Side-chain replacements in a nanobody against a VOC family protein

The target was a VOC family protein from Actinomycetes, with this sequence: MTVAPQQSGVLRGIAVAVQDTAAAERLLGRVTDLPVTVRDGDRWTALEAGGLTVALTVTEELPGGAAVSLNVKVADVAAAHEELIAAGALSVMAPALTAHEERAAVRLGDSVVLSVYRSLPRQA

The starting nanobody, numbered sequentially along its chain, was: QLQLVESGGGLVQAGGSMRLSCAASRNFSSFTVGWHRQAPGKQRELVAKIYGGDPDYADSVKGRFTISRDNTKNTVYLQMNSLKVEDTAVYYCAAHIRFRANDYWGQGTQVTVSS

Predicted complex (target, then binder):
């Protein structure tokens, strides 16, 4: 049964685990010119891709050790997570507070997760 | 690895002021940096964060606390004014990159506000 979404989430980013973030950035740079917005050594490089953040990273930085995380900003993380589970998704990360976000994640495929999040501290 | 070291905590009278510092072991200007606090028996809560020059505050501290950043010193500050007893907590600095599962955390500094 298909249930209409209870909130309109916005896709904000895609994080991709690679073996070598610098090598991946260099290969990508041979076919496109994406501005770097964040670089944290060899663990995380964020690029601007037409209004979407693309992050090159390693599996230990993503929920469930995934290779790909789709990051959707939602107003209510717990409600979104519950709706995904009710629709048959396998939870990878129950709703939890991180330093500056509330996040949850479900499995979309063997190596792909859907992460839902909201920013802190704005509660209203 | 990014290491964060908090300093500036201590004992202060209610109504007083205190400034906390979070010094990073390397440049963290691209990170969102925030102050969190945990009072005894309570969950840790985000009090203030800053990304670039854009601060954001929890309602409980708006108008009393100011977060600021000095990228030349790899340091983020929390100026706390008009302190209340309920501000008593261990204050932690954290550094975050959006969409990243893991964060960097400091070890914390105690702030005690006496009546």
């Amino acid at each position: 049964m298909t249930v209409a979404p209870q909130q309109s989430g916005v896709l904000r980013g895609i994080a991709v685990a690679v073996q070598d973030t610098a090598a991946a950035e260099r290969l990508l740079g041979r076919v496109t010119d994406l501005p770097v917005t964040v670089r944290d050594g060899d663990r995380w490089t964020a690029l601007e891709a037409g209004g979407l953040t693309v992050a090159l990273t390693v599996t230990e930085e993503l929920p469930g050790g995934a290779a790909v995380s789709l990051n959707v900003k939602v107003a209510d993380v717990a409600a979104a997570h519950e709706e995904l589970i009710a629709a048959g998704a396998l939870s990878v990360m129950a709703p939890a507070l991180t330093a500056h976000e509330e996040r949850a994640a479900v499995r979309l495929g063997d190596s792909v997760v859907l992460s839902v999040y909201r920013s802190l501290p704005r509660q209203a | 690895q990014l290491q964060l070291v908090e300093s500036g905590g201590g004992l202060v009278q209610a109504g007083g002021s205190m400034r906390l510092s979070c010094a990073a072991s390397r440049n963290f200007s691209s990170f969102t940096v925030g102050w969190h606090r945990q009072a005894p028996g309570k969950q840790r809560e985000l009090v203030a964060k800053i990304y670039g020059g854009d601060p954001d505050y929890a309602d409980s501290v708006k108008g009393r606390f100011t977060i600021s950043r000095d990228n030349t010193k790899n340091t983020v500050y929390l100026q706390m004014n008009s302190l209340k007893v309920e501000d008593t907590a261990v204050y932690y600095c954290a550094a975050h990159i959006r969409f990243r599962a893991n964060d960097y955390w400091g070890q914390g500094t105690q702030v005690t506000v006496s009546s």

Every structure and outcome here was predicted, and none came from a measurement.

The first mutant combined H96K and Y104R. Grafting these onto the starting design loosened its predicted grip on the target. In the binder's CDR3 loop, Lys96 gained a salt bridge to target Glu101 but gave up the histidine's contact with target His100. Binder Tyr104 had hydrogen-bonded to target Asp40, whereas the arginine found no steady partner. The new salt bridge apparently did not cover the losses, and the starting design remained the template, the best design so far.

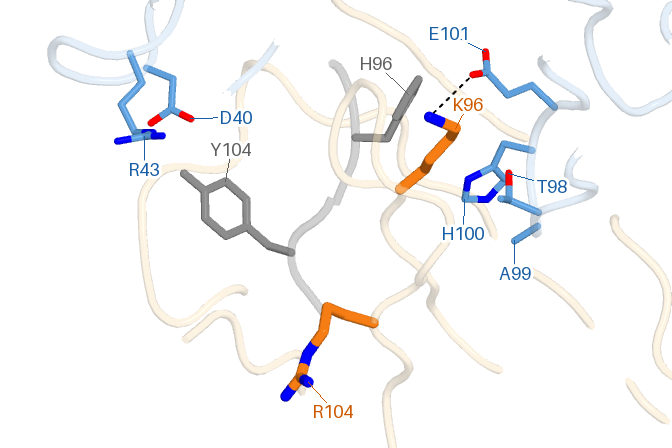
H96K and Y104R near target Asp40, His100 and Glu101, with old side chains in gray, new ones in orange and target residues in blue. The close-ups each come from a single predicted structure, whose polar contacts are dashed; the text goes by what most predictions agree on, which may be fewer bonds.

When D56Q and R100E were introduced, predicted binding weakened sharply. Binder Asp56 had formed a salt bridge with target Arg122, and binder Arg100 had paired with target Asp40 and Glu61. The mutant could not be placed reliably on the target. A glutamate between those acids would probably be repelled, though the lost charge at position 56 may also have mattered.

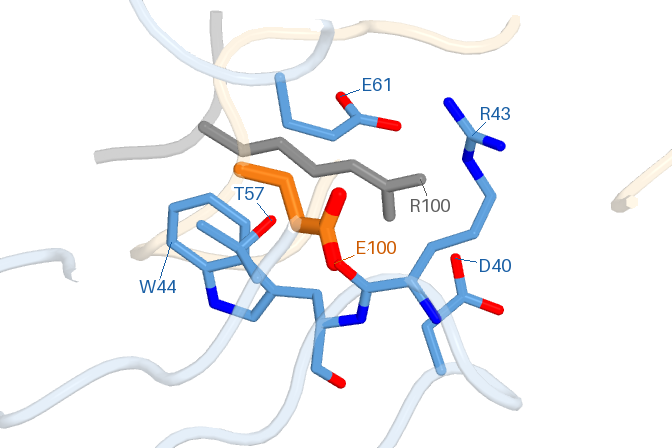
R100E laid onto the template's pose, beside target Asp40, Trp44 and Glu61.

Against the template, K49R with F99L likely tied on predicted binding, so neither was kept. Binder Arg49 preserved the lysine's hydrogen bond to the backbone of target Leu120. Leu99 still touched target Arg12, Thr53, Asn71 and Tyr117, losing the phenylalanine's reach to Gly13 and Trp44 while its backbone bonded to target Glu101 and Arg103. A smaller hydrophobic side chain seemed tolerable here.

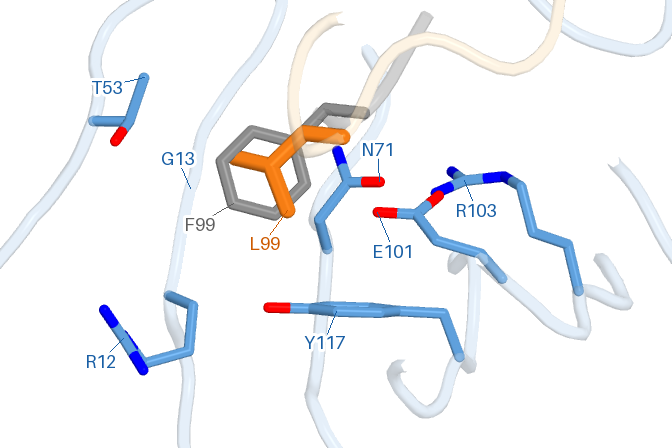
F99L among target Arg12, Thr53, Asn71 and Tyr117.

The bottom line on T32I was that computed binding was essentially unaffected. This CDR1 position rested against target His100 as either threonine or isoleucine, suggesting that the hydroxyl contributed little. The template kept its threonine.

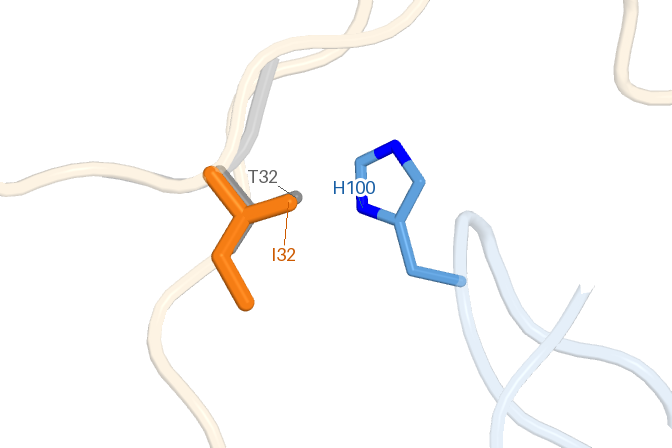
T32I next to target His100.

The mutant carrying A94R and F99M was compared with the template, and its predicted binding was judged far worse, with no dependable bound arrangement. Binder Ala94 had only grazed target Ala99 and His100, and a long, charged arginine may not have fitted there. Methionine also removed the aromatic ring that had lain against target Trp44 and Tyr117. Either replacement could have been responsible.

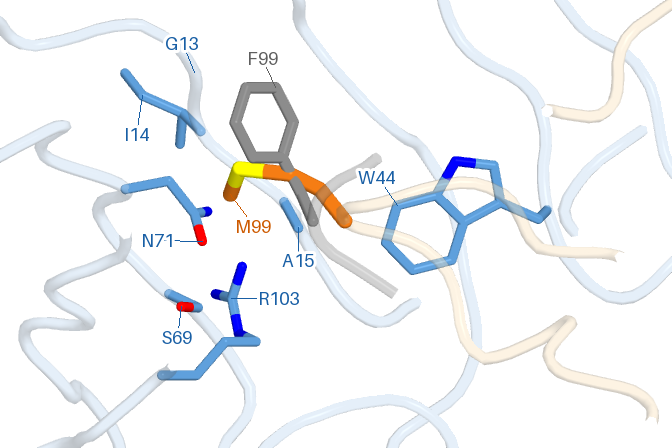
F99M laid onto the template's pose, near target Gly13, Trp44 and Asn71.

Grafting R26K and R100H onto the template greatly loosened its modelled grip and left its position on the target uncertain. Both binder arginines had formed salt bridges with target Asp40, and Arg100 had also reached target Glu61. Lysine keeps the charge with less reach, while histidine is shorter and mostly neutral, so the pair probably served this acidic patch poorly.

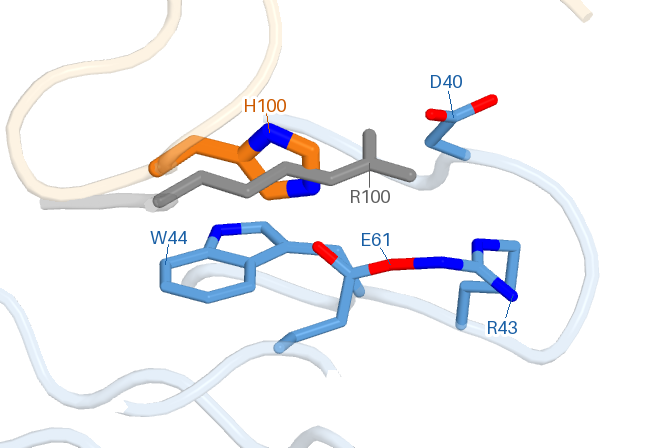
R100H with target Asp40, Arg43, Trp44 and Glu61.

With R98E and R100K introduced, predicted binding improved, and this mutant became the template. Binder Arg98 had hydrogen-bonded to target Thr53. Glu98 instead formed a salt bridge with target Arg12 and a hydrogen bond with Tyr117, despite lying near the target's acidic Glu101. Binder Lys100 retained the salt bridges to target Asp40 and Glu61. The new partners at position 98 offered a plausible explanation, although the replacements were not tested separately.

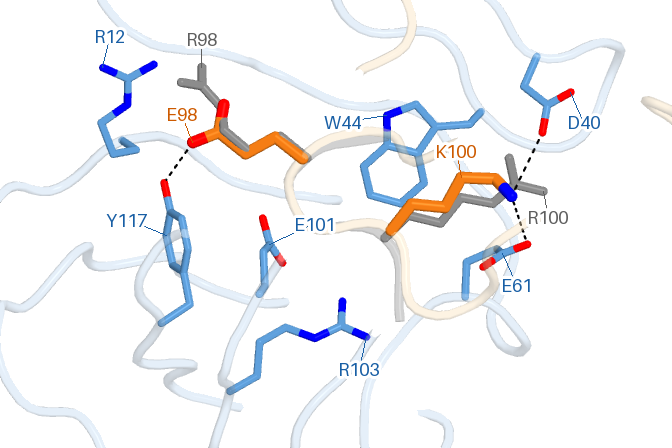
R98E and R100K among target Arg12, Asp40, Glu61 and Tyr117.

Against that template, S30D likely won on predicted binding, and it was carried forward. Binder Ser30 had touched target Val38, and the aspartate extended this contact to Thr37 on the same strand. No salt bridge appeared, so the gain may have come from a closer fit, even though a backbone hydrogen bond from binder Phe99 to target Arg103 was lost.

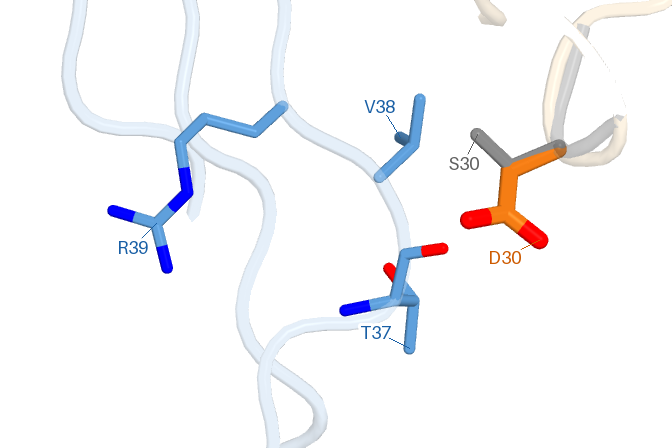
S30D alongside target Thr37, Val38 and Arg39.

The verdict on A58S with Y104R was poorer predicted binding. Binder position 58 only brushed target Pro121 before and after. Arg104 exchanged the tyrosine's hydrogen bond to target Asp40 for a salt bridge, but it also sat close to target Arg43. Repulsion from that neighbour may have offset the attraction to the acid.

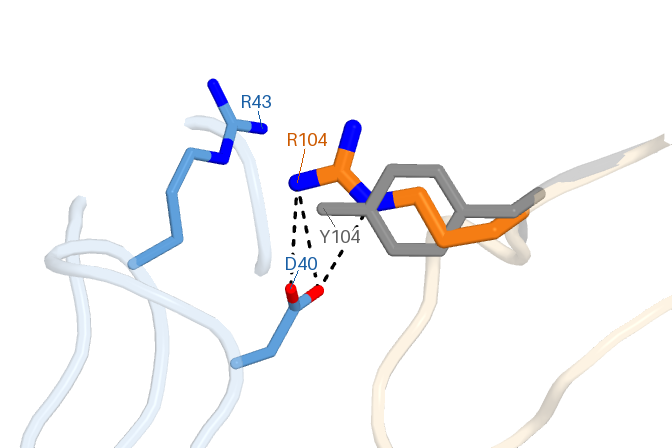
Y104R near target Asp40 and Arg43.

A mutant with G34K and E98N was weighed against the template, and its computed binding came out worse. Binder Gly34 had made a backbone hydrogen bond to target His100. The lysine instead leaned on target Ala99, while binder His36 lost its hold on that residue, which suggested crowding. Asn98 bonded to target Glu101 but gave up the glutamate's contacts with Tyr117.

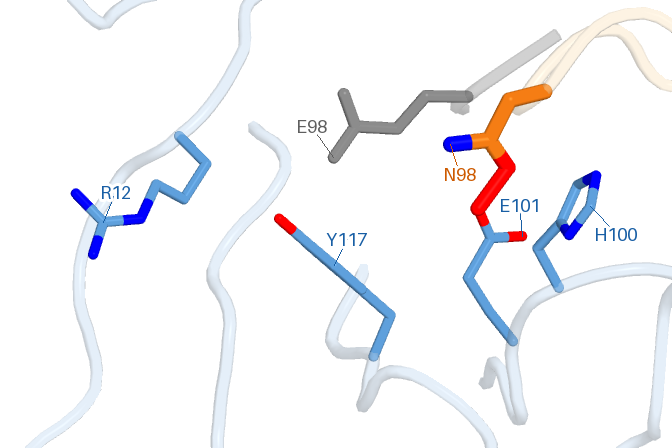
E98N with target Arg12, Glu101 and Tyr117.

Putting K49S and I97F into the template loosened its predicted grip a great deal. Binder Lys49 had lain along target His100, Leu120 and Pro121 and bonded to the Leu120 backbone, all of which serine scarcely reached. Phe97 kept the isoleucine's contact with target Val38 but traded Asp40 and Trp44 for Thr37 and Ala46. The salt bridge from binder Arg26 to target Asp40 also vanished, perhaps because the larger ring displaced CDR1.

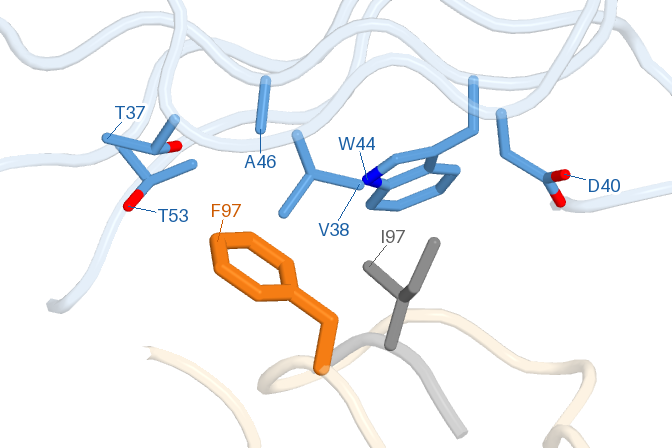
I97F among target Thr37, Val38, Trp44 and Ala46.

When R26Q and V33L went into the binder, modelled binding became far weaker. Gln26 hydrogen-bonded to the backbone of target Arg39 in place of the arginine's salt bridge to Asp40. Binder Val33 had hardly touched the target and leucine made no steady contact, yet nearby Gly34 and His36 lost their hydrogen bonds to target His100 and Ala99. Both lost charge and a shifted loop could have contributed.

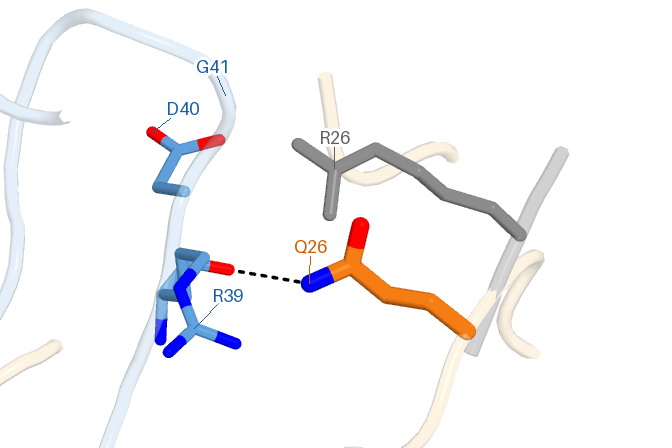
R26Q beside target Arg39, Asp40 and Gly41.

Against the template, T32S with K100P likely lost by a wide margin on predicted binding, and no trustworthy complex emerged. Serine trimmed a side chain that had rested on target His100. Proline removed the binder's charge between target Asp40 and Glu61 and would also constrain the CDR3 backbone, making it the likelier, though unproven, cause.

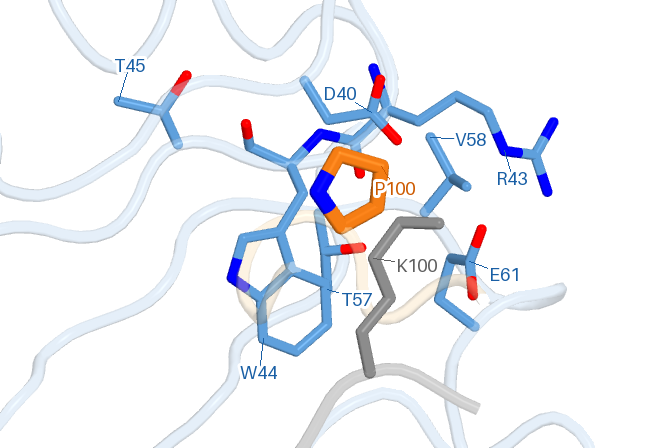
K100P laid onto the template's pose, near target Asp40, Trp44 and Glu61.

The bottom line on R26I with N102Q was much poorer computed binding. Binder Ile26 could not replace the salt bridge to target Asp40. Binder Asn102 had hydrogen-bonded to target Glu61 and the backbone of Glu60, whereas glutamine only skimmed Glu61. Its extra methylene may have carried the amide out of position.

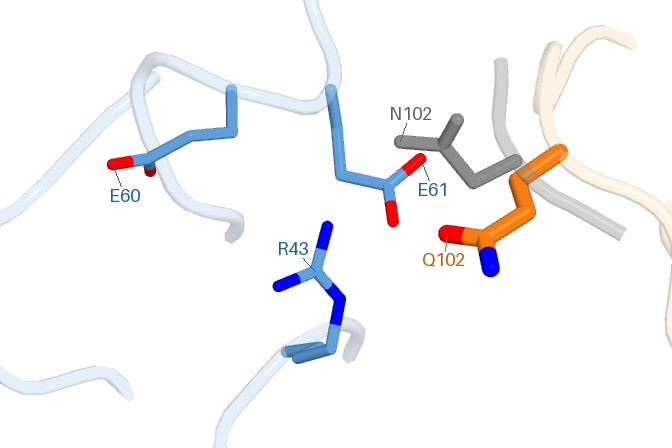
N102Q near target Arg43, Glu60 and Glu61.

The K100R and D103E mutant was assessed against the template, and its predicted binding was judged about equal, so the template stood. Binder Arg100 made the same salt bridges as lysine, and Glu103 kept the aspartate's hydrogen bond to the backbone of target Ala99. Preserving charge and the main partners was apparently enough.

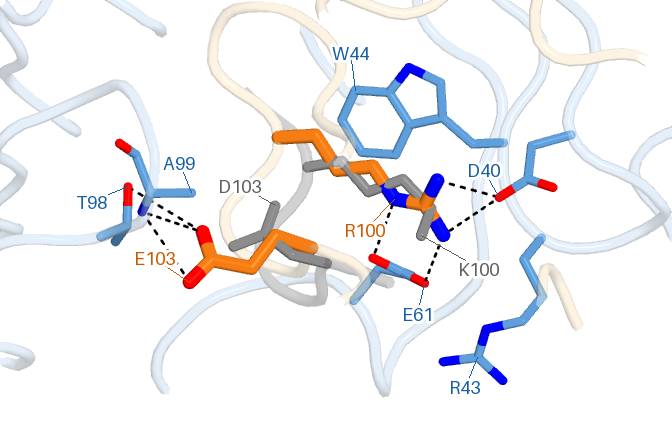
K100R and D103E with target Asp40, Glu61, Thr98 and Ala99.

Grafting G52R and H96G onto the template greatly improved its predicted grip, and both were carried forward. In CDR2, Gly52 had made no steady contact, while arginine reached the backbone of target Thr37 with a hydrogen bond. Gly96 surrendered the histidine's contacts with target Glu101 and only grazed His100. The new anchor may have helped, or the smaller residue may have let CDR3 settle, but the contacts alone did not explain so large a gain.

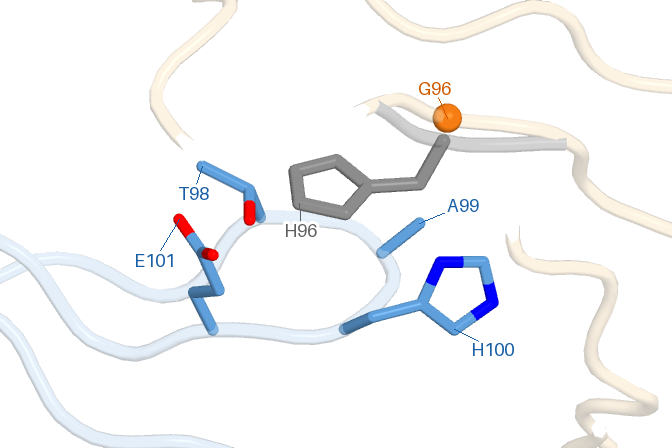
H96G facing target Thr98, Ala99, His100 and Glu101.

When Y104K was introduced into this template, predicted binding weakened. Binder Tyr104 had both pressed against target Asp40 and hydrogen-bonded to it, while lysine made only glancing contact. Because this replacement came alone, it gave the clearest sign that the tyrosine's ring and hydroxyl suited the site better than a flexible positive side chain.

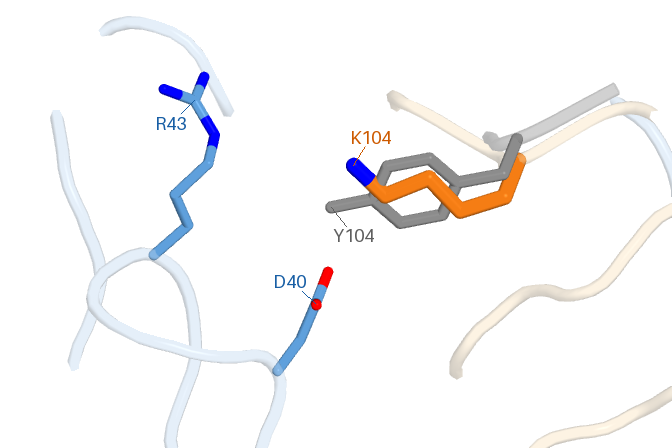
Y104K beside target Asp40 and Arg43.

The best design overall carried S30D, G52R, H96G, E98 in place of Arg98, and R100K. It had a confidently modelled interface and was predicted to bind far better than the start. Its sequence was: QLQLVESGGGLVQAGGSMRLSCAASRNFSDFTVGWHRQAPGKQRELVAKIYRGDPDYADSVKGRFTISRDNTKNTVYLQMNSLKVEDTAVYYCAAGIEFKANDYWGQGTQVTVSS

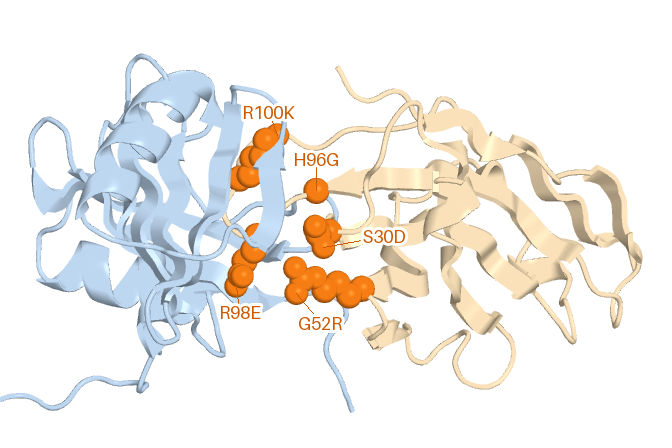
The whole final complex, with the target in pale blue, the binder in pale orange and side chains that differ from the start as orange spheres.

For this target, the predictions favored a binder that met the acidic patch with well-placed positive charges: lysine or arginine at position 100 for target Asp40 and Glu61, and arginine at 26 for Asp40. Binder Asn102 and Tyr104 served the same patch with neutral hydrogen bonds. Hydrophobic contact came from binder Ile97 against target Val38 and Trp44, and from phenylalanine, or possibly leucine, at 99, with binder Glu98 bonding to target Tyr117 alongside.

They also favored a long basic side chain at binder position 49 to reach the target's Leu120 backbone, an acid at 103 for its Ala99 backbone, aspartate at 30, and arginine at 52 together with glycine at 96. The clearest things to avoid were a positive residue at 104 and loss of the positive charge at 26 or 100. Added bulk at 33, 34, 94, 97 or 102 also looked unfavorable, though apart from position 104, these warnings all rested on paired replacements.